Side-chain changes in a nanobody modelled against a HicA family toxin

The surface covered by the binder spanned a strand and its adjoining loop, and the end of a helix near the C-terminus, on a type II toxin-antitoxin system HicA family toxin from Phreatobacter sp. All structures and binding effects described here were computed, and none was measured.

Target sequence: MGRAAKLMAAARSGSSLSFRDFEALLAACGFRLRATSGSHRLWKHEGSGVKLSVQSDGKDAKRYQIRQFLAIVDTHDLTLDER

Starting nanobody sequence: EVQLVESGGGLVQTGGSLRLSCTASGSISSLRSMGWYRQVPGTQYELVAGIRSDGRIYYEDSVKGRFTISRDNAKNTLYLQMNSLKPEDTGMYYCAGFDRRYNSSSWGQGTQVTVSS

Co-folded model of the target and the binder:
């Protein structure tokens, strides 16, 4: 099981993710960092155009942001790129 | 490419209601999914409500029971009925659609919702 698949499983199980690991998961799902403004980092999924703005403050990703990511993945049926 | 235009935003008192509309230049039946996103100035975009072509619906926890997403394929329009509005609902609301077959997306220009206390 690759790193991205492990991170996705952790996100879905409700485990904590570091903010760095969460951004790695975004990248693995086809999101790319498009802009930064203050503490906000705007990620865009290139295939769908879906935008997710996350904050770079703190060590762990907020559970709300992880849930938003999962909702976007499920709503738009996004897949992992690492395969 | 489908073009999307939002309308229905405005200024409303706490507890009030608004109905947002998102009208498409073409058929929305070909879109895999559609959704309403919002951005509070200086903060993140968030998916507020989504609807898939297979009928699955998503609501963000803070809007469940207050907001209703729906679509009318005959009118090529996506709706968001917003009831019991709170000041924290203030933001720019965007309509988005995704067509996975052609790896393409459409986003509207946004409509402002302002909820006063």
């Amino acid at each position: 099981m690759g790193r991205a698949a492990k991170l996705m499983a952790a996100a879905r199980s409700g485990s904590s993710l570091s903010f760095r690991d969460f951004e790695a998961l975004l990248a693995a799902c086809g999101f790319r960092l498009r802009a930064t403004s203050g503490s906000h980092r705007l990620w865009k999924h290139e295939g769908s155009g879906v935008k997710l703005s996350v904050q770079s403050d703190g060590k762990d990703a907020k559970r709300y942001q992880i849930r938003q990511f999962l909702a976007i993945v499920d709503t738009h049926d996004l897949t992992l790129d690492e395969r | 490419e489908v073009q999307l235009v939002e309308s229905g935003g405005g200024l409303v008192q706490t507890g009030g209601s608004l109905r947002l509309s998102c009208t498409a230049s073409g058929s929305i039946s070909s879109l895999r999914s559609m959704g309403w996103y919002r951005q509070v100035p200086g903060t993140q975009y968030e998916l507020v409500a989504g609807i898939r072509s297979d009928g699955r619906i998503y609501y963000e926890d803070s809007v469940k029971g207050r907001f209703t997403i729906s679509r009318d394929n005959a009118k090529n329009t996506l709706y968001l009925q917003m009831n019991s509005l709170k000041p924290e609902d203030t933001g720019m609301y965007y309509c988005a659609g995704f067509d996975r077959r052609y790896n393409s997306s459409s986003w509207g220009q946004g409509t402002q919702v302002t909820v006063s206390s």

Residues were numbered sequentially along each chain, without an antibody numbering scheme. In the starting model, the nanobody's framework and CDRs lay across target S48 to S53 and A71 to D77. Each trial altered the parent, meaning the best design up to that point. All changed positions belong to the binder.

The first trial changed S to L at position 33, in CDR1, and predicted binding was essentially unchanged. The serine had hydrogen-bonded to target H76. Leucine lost that bond but lay against target T75 and H76, while binder R52 gained a salt bridge to target D77. These effects may have balanced, and serine was retained.

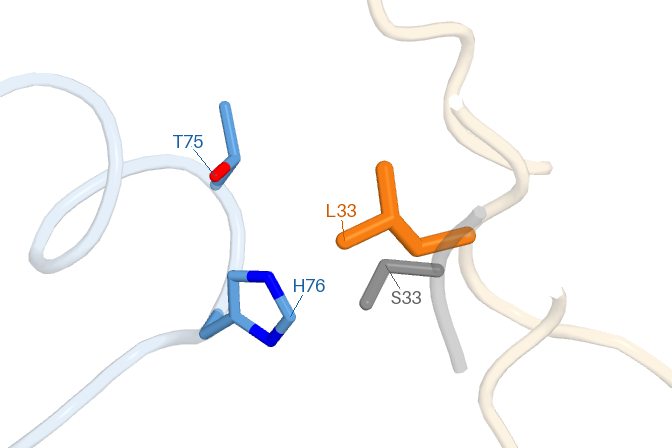
S to L at position 33 beside target T75 and H76, with the old side chain gray, the new one orange and target residues blue. The close-ups each come from a single predicted structure, whose polar contacts are dashed; a bond that most other predictions lack is treated as absent in the text.

Trial 2, S to N at position 33, scored far below the parent. No reliable binding arrangement emerged. Asparagine can form hydrogen bonds and leucine had been tolerated, so neither loss of polarity nor added size explained the result.

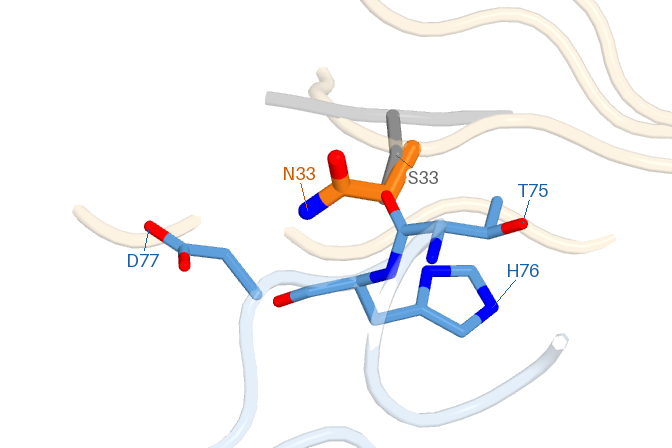
S to N at position 33, overlaid on the parent's pose near target T75, H76 and D77.

In trial 3, Y to L at position 58, in CDR2, was predicted to impair binding. The tyrosine had rested on A71 of the target helix. Leucine may have fitted there less well, but the complex was too uncertain to tell.

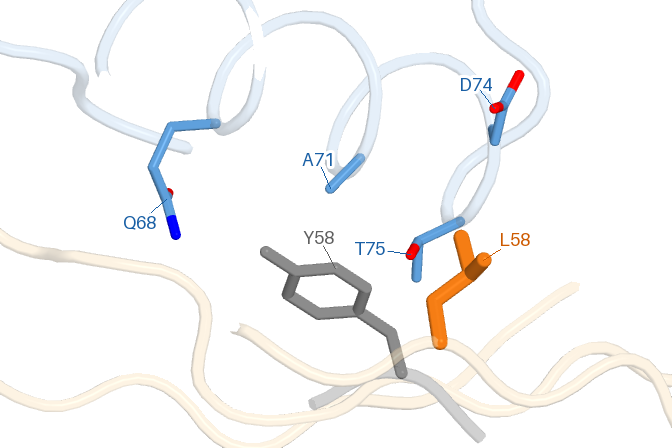
Y to L at position 58 near target Q68, A71, D74 and T75.

Trial 4 combined S to A at position 33, Y to E at 58, R to K at 100 and S to R at 105, and predicted binding was greatly reduced. The original residues had engaged target H76, A71, D77 and S48, respectively. With no dependable model of the complex, no single change could be blamed.

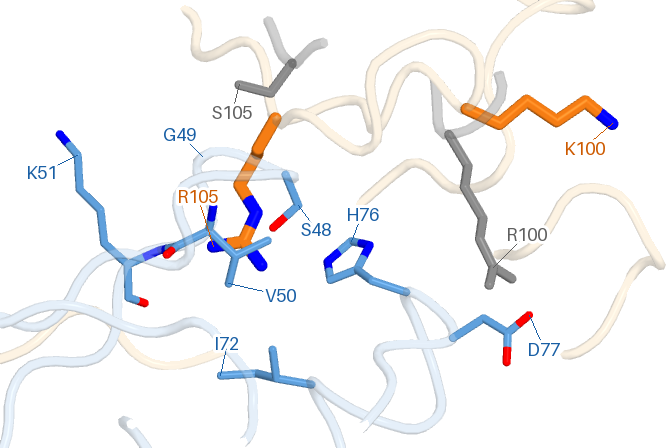
S to R at position 105 and R to K at 100, overlaid on the parent's pose near target S48, G49 and D77.

Trial 5 changed F to Y at position 98, in CDR3, and predicted binding was improved. Phenylalanine had lain against target S48, whereas tyrosine also reached target G47, H76 and L78. The hydroxyl presumably extended the ring's reach in this partly polar site between the two segments. This design became the parent.

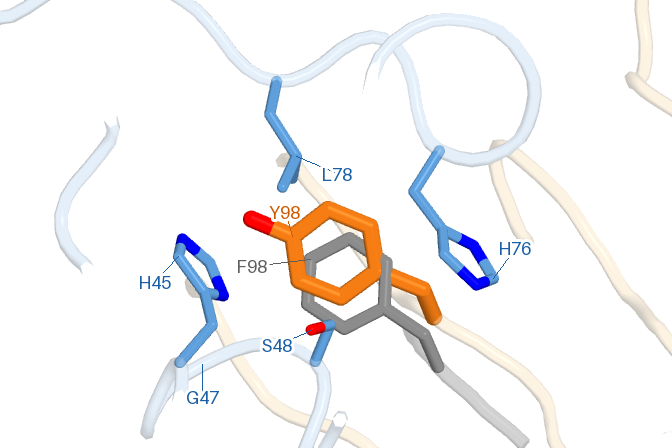
F to Y at position 98 among target H45, G47, S48, H76 and L78.

With R to I at position 32, Y to H at 98, S to A at 104 and S to Y at 105, trial 6 scored far below the parent. The set removed an arginine that had paired with target D77, the new tyrosine, and a serine that had hydrogen-bonded to the backbone of target G47 and S48. Placement became uncertain, and the effects could not be separated.

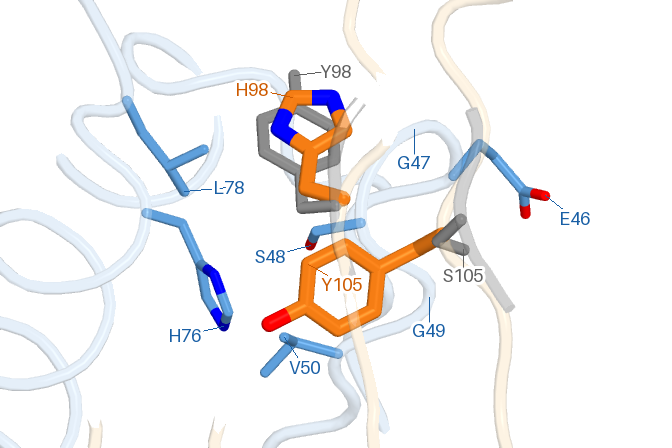
S to Y at position 105 and Y to H at 98, overlaid on the parent's pose near target G47, S48 and H76.

In trial 7, R to Q at position 52, in CDR2, was predicted to impair binding severely. The arginine had hydrogen-bonded to the backbone of target D74, packed against T75 and D77, and formed a salt bridge with D77. The shorter, neutral glutamine gave no credible pose, suggesting a need for reach and positive charge.

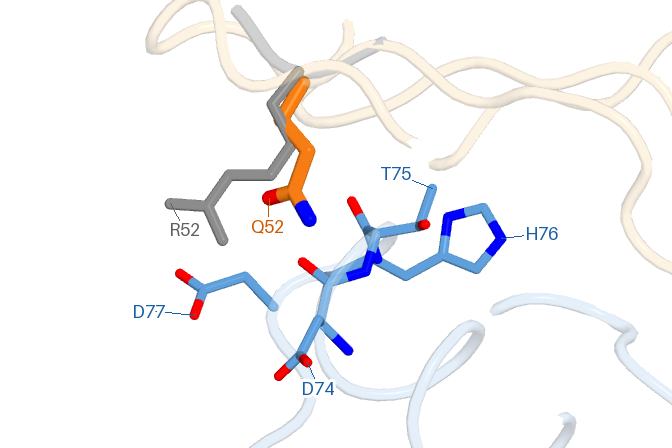
R to Q at position 52, overlaid on the parent's pose near target D74 to D77.

Trial 8, R to Y at position 52, also scored far below the parent and left the pose unresolved. Bulk and a hydroxyl apparently could not replace a flexible, charged side chain at the helix end, where backbone carbonyls and an aspartate suit arginine.

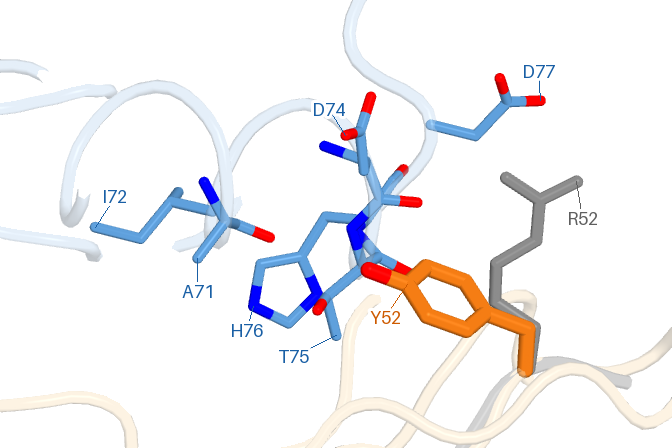
R to Y at position 52, overlaid on the parent's pose near target D74 to D77.

Trial 9 changed S to Y at position 33, and predicted binding was sharply reduced. The ring may have been too large for the space beside target H76 where serine had bonded, although no trustworthy model was available to confirm this.

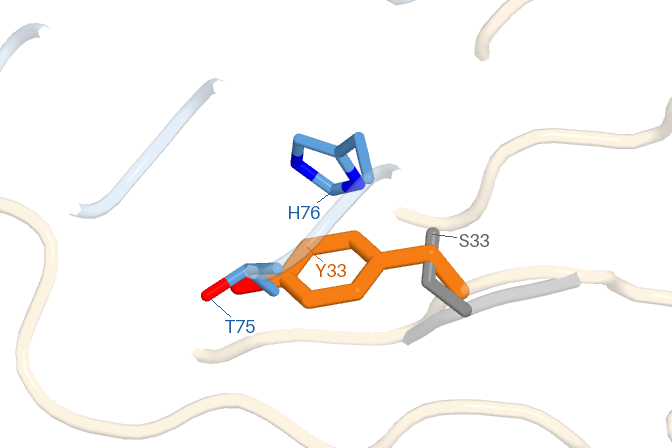
S to Y at position 33, overlaid on the parent's pose near target T75 and H76.

The design in trial 10, with Y to N at position 58, scored far below the parent. It could not be placed with confidence. A small polar amide was probably a poor substitute for a ring against the methyl group of target A71.

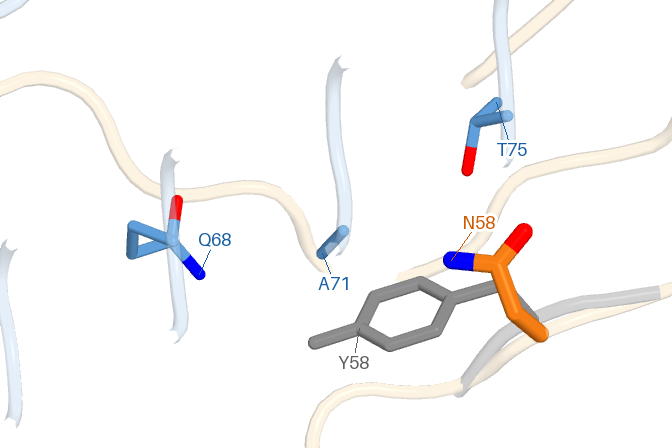
Y to N at position 58, overlaid on the parent's pose near target Q68, A71 and T75.

In trial 11, Y to A at position 98 was predicted to impair binding strongly. Alanine still touched target H76 but no longer reached G47, S48 or L78, and binder R100 lost its packing and backbone hydrogen bond with target D77. The ring thus appeared to fill the site and support a neighboring contact.

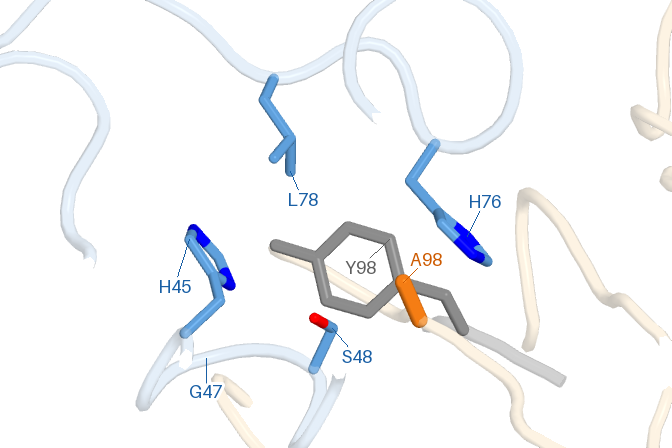
Y to A at position 98 among target H45, G47, S48, H76 and L78.

Trial 12 made the changes I to L at position 51, Y to N at 98, N to H at 103 and S to A at 105, and predicted binding was greatly reduced. No convincing complex was obtained. Positions 51 and 103 had only grazed the target, so losing the ring at 98 was a plausible cause, though it was not isolated.

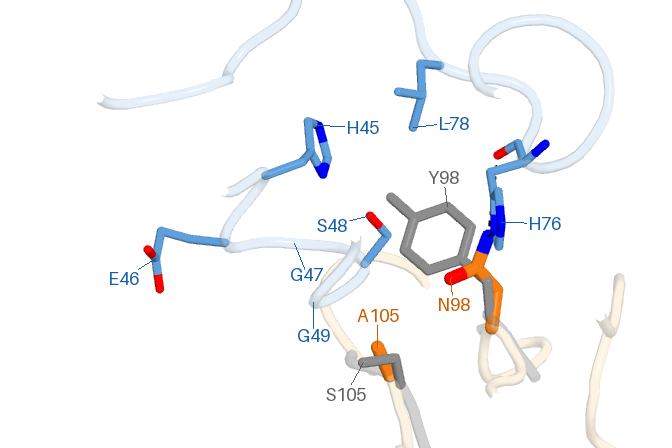
Y to N at position 98 and S to A at 105 near target G47, S48, H76 and L78.

Trial 13, S to G at position 105, in CDR3, scored above the parent. Glycine gave up the serine's side-chain contacts with target G47 and S48 but kept the backbone-to-backbone hydrogen bond with G47. Binder Y98 gained contact with target H45 and binder R100 with target T79, while binder R32 left target D77. Removing the side chain may have let CDR3 settle more favorably. This design became the parent.

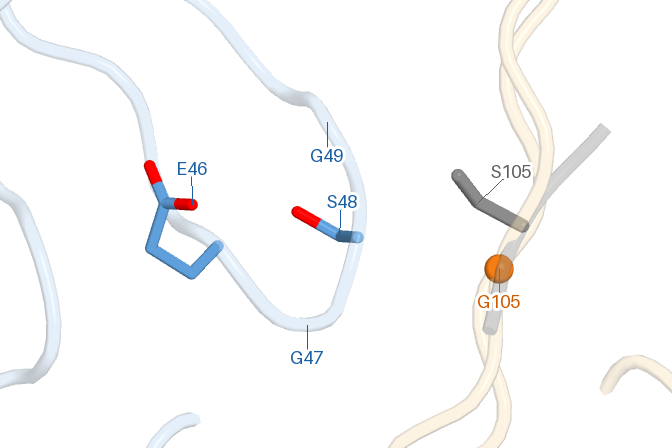
S to G at position 105 beside target E46 to G49.

Trial 14 combined Y to F at position 98, D to S at 99, N to S at 103 and G to S at 105, and was predicted to impair binding. The nanobody adopted another pose, with its F98 against target A9, A10 and S13 and its S99 hydrogen-bonded to target S15. The set reversed both earlier gains, which may have contributed.

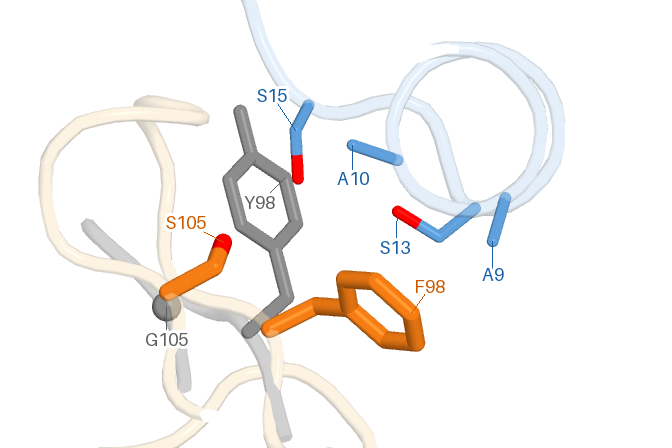
Y to F at position 98 and G to S at 105, with the parent overlaid on the variant's pose near target A9, A10, S13 and S15.

After N to Q at position 103, in CDR3, predicted binding in trial 15 was about the same. Both amides only brushed target G47, consistent with a peripheral position. Asparagine was kept.

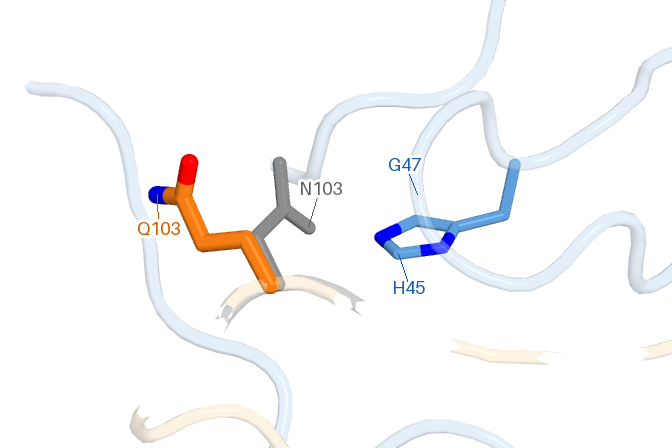
N to Q at position 103 near target H45 and G47.

Trial 16, Y to I at position 58, scored level with the parent. Isoleucine traded contact with target A71 for D74 and T75, so a ring was not essential. The contacts did not explain why leucine had fared worse in an earlier parent. Tyrosine was kept.

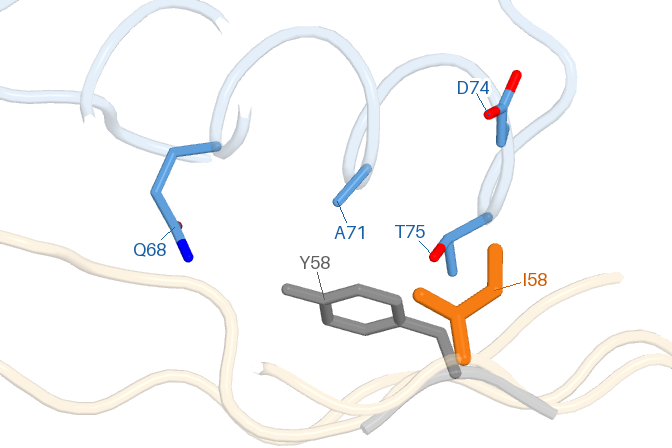
Y to I at position 58 near target Q68, A71, D74 and T75.

In trial 17, G to K at position 50, in CDR2, was predicted to impair binding severely. The glycine had lightly touched target T75, probably leaving little room for a long, charged side chain. The variant had no reliable pose.

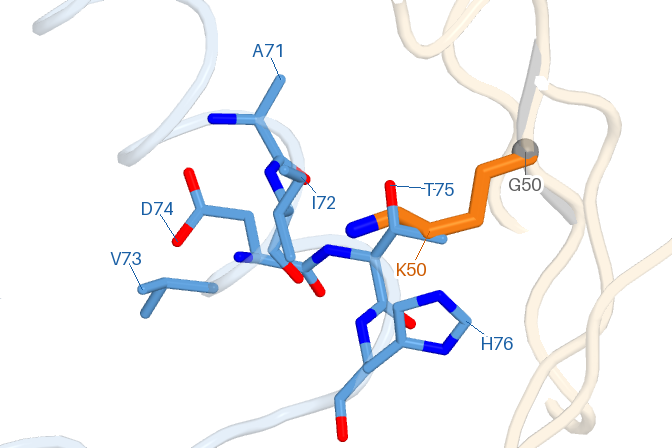
G to K at position 50, overlaid on the parent's pose near target A71 to H76.

Trial 18 combined R to S at position 32, R to Y at 56, Y to H at 58 and S to R at 104, and predicted binding was improved. In CDR2, Y56 lay against target D74 and T75, where arginine had made no lasting contact, and H58 preserved the packing on target A71. Positions 32 and 104 had little or no contact before or after. Binder W107 gained a hydrogen bond to the backbone of target S48, while binder L47 lost one to target Q68. Broader coverage of the helix may have helped, but no change was tested alone. All four were carried forward.

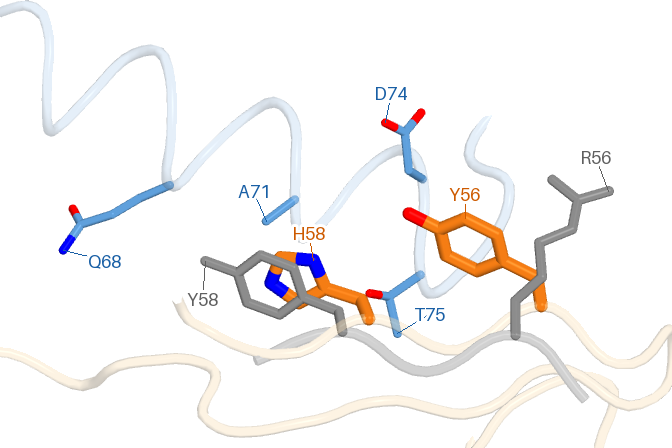
Y to H at position 58 and R to Y at 56 near target Q68, A71, D74 and T75.

Trial 19, G to D at position 105, scored below the parent. Aspartate kept the backbone bond with target G47 and added contact with S48 and G49, but binder Y98 lost its packing on target H45 and L78. As with serine, a side chain here seemed to hinder the seating of CDR3, and glycine was retained.

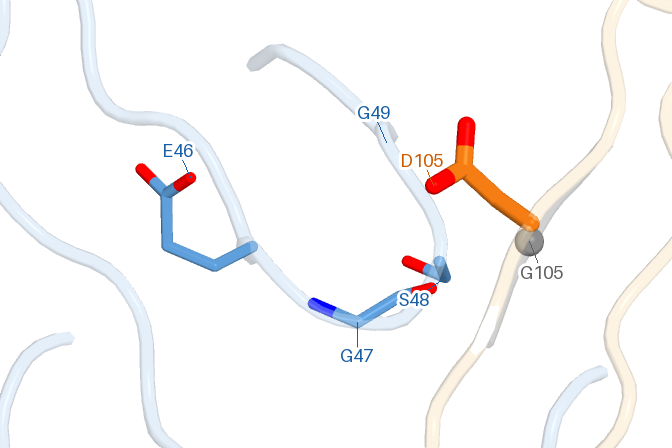
G to D at position 105 beside target E46 to G49.

The best design overall came from trial 18 and scored far above the start, with a confidently predicted interface. It differed from the start in carrying S32, Y56, H58, Y98, R104 and G105.

Final nanobody sequence: EVQLVESGGGLVQTGGSLRLSCTASGSISSLSSMGWYRQVPGTQYELVAGIRSDGYIHYEDSVKGRFTISRDNAKNTLYLQMNSLKPEDTGMYYCAGYDRRYNRGSWGQGTQVTVSS

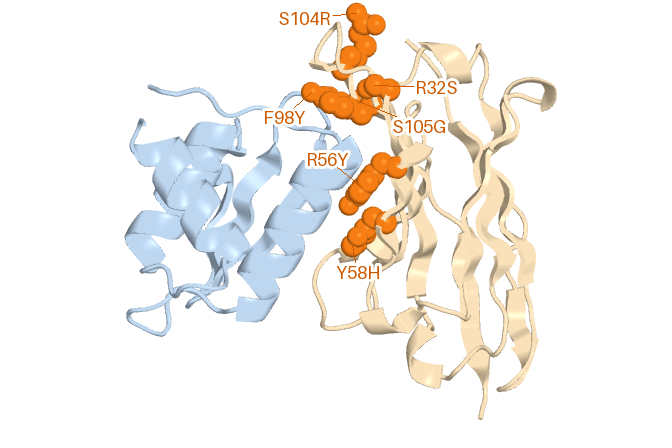
The final complex, with the target pale blue, the binder pale orange and side chains that differ from the start as orange spheres.

The predictions favored tyrosine at binder position 98, spanning target H45, S48, H76 and L78, and glycine at 105, bonded through its backbone to target G47. They favored arginine at 52 for the end of the target helix, and serine, or equally leucine, at 33 beside target H76. Rings at 56 and 58 covered the helix in the best design, although isoleucine also served at 58. Binder R100 paired with target D77, and framework residues Y37, Q44, L47 and W107 completed the interface, but none of these was varied alone. The predictions argued against a small residue at 98, a neutral replacement at 52, lysine at 50, asparagine or tyrosine at 33, leucine or asparagine at 58, and added side-chain bulk at 105.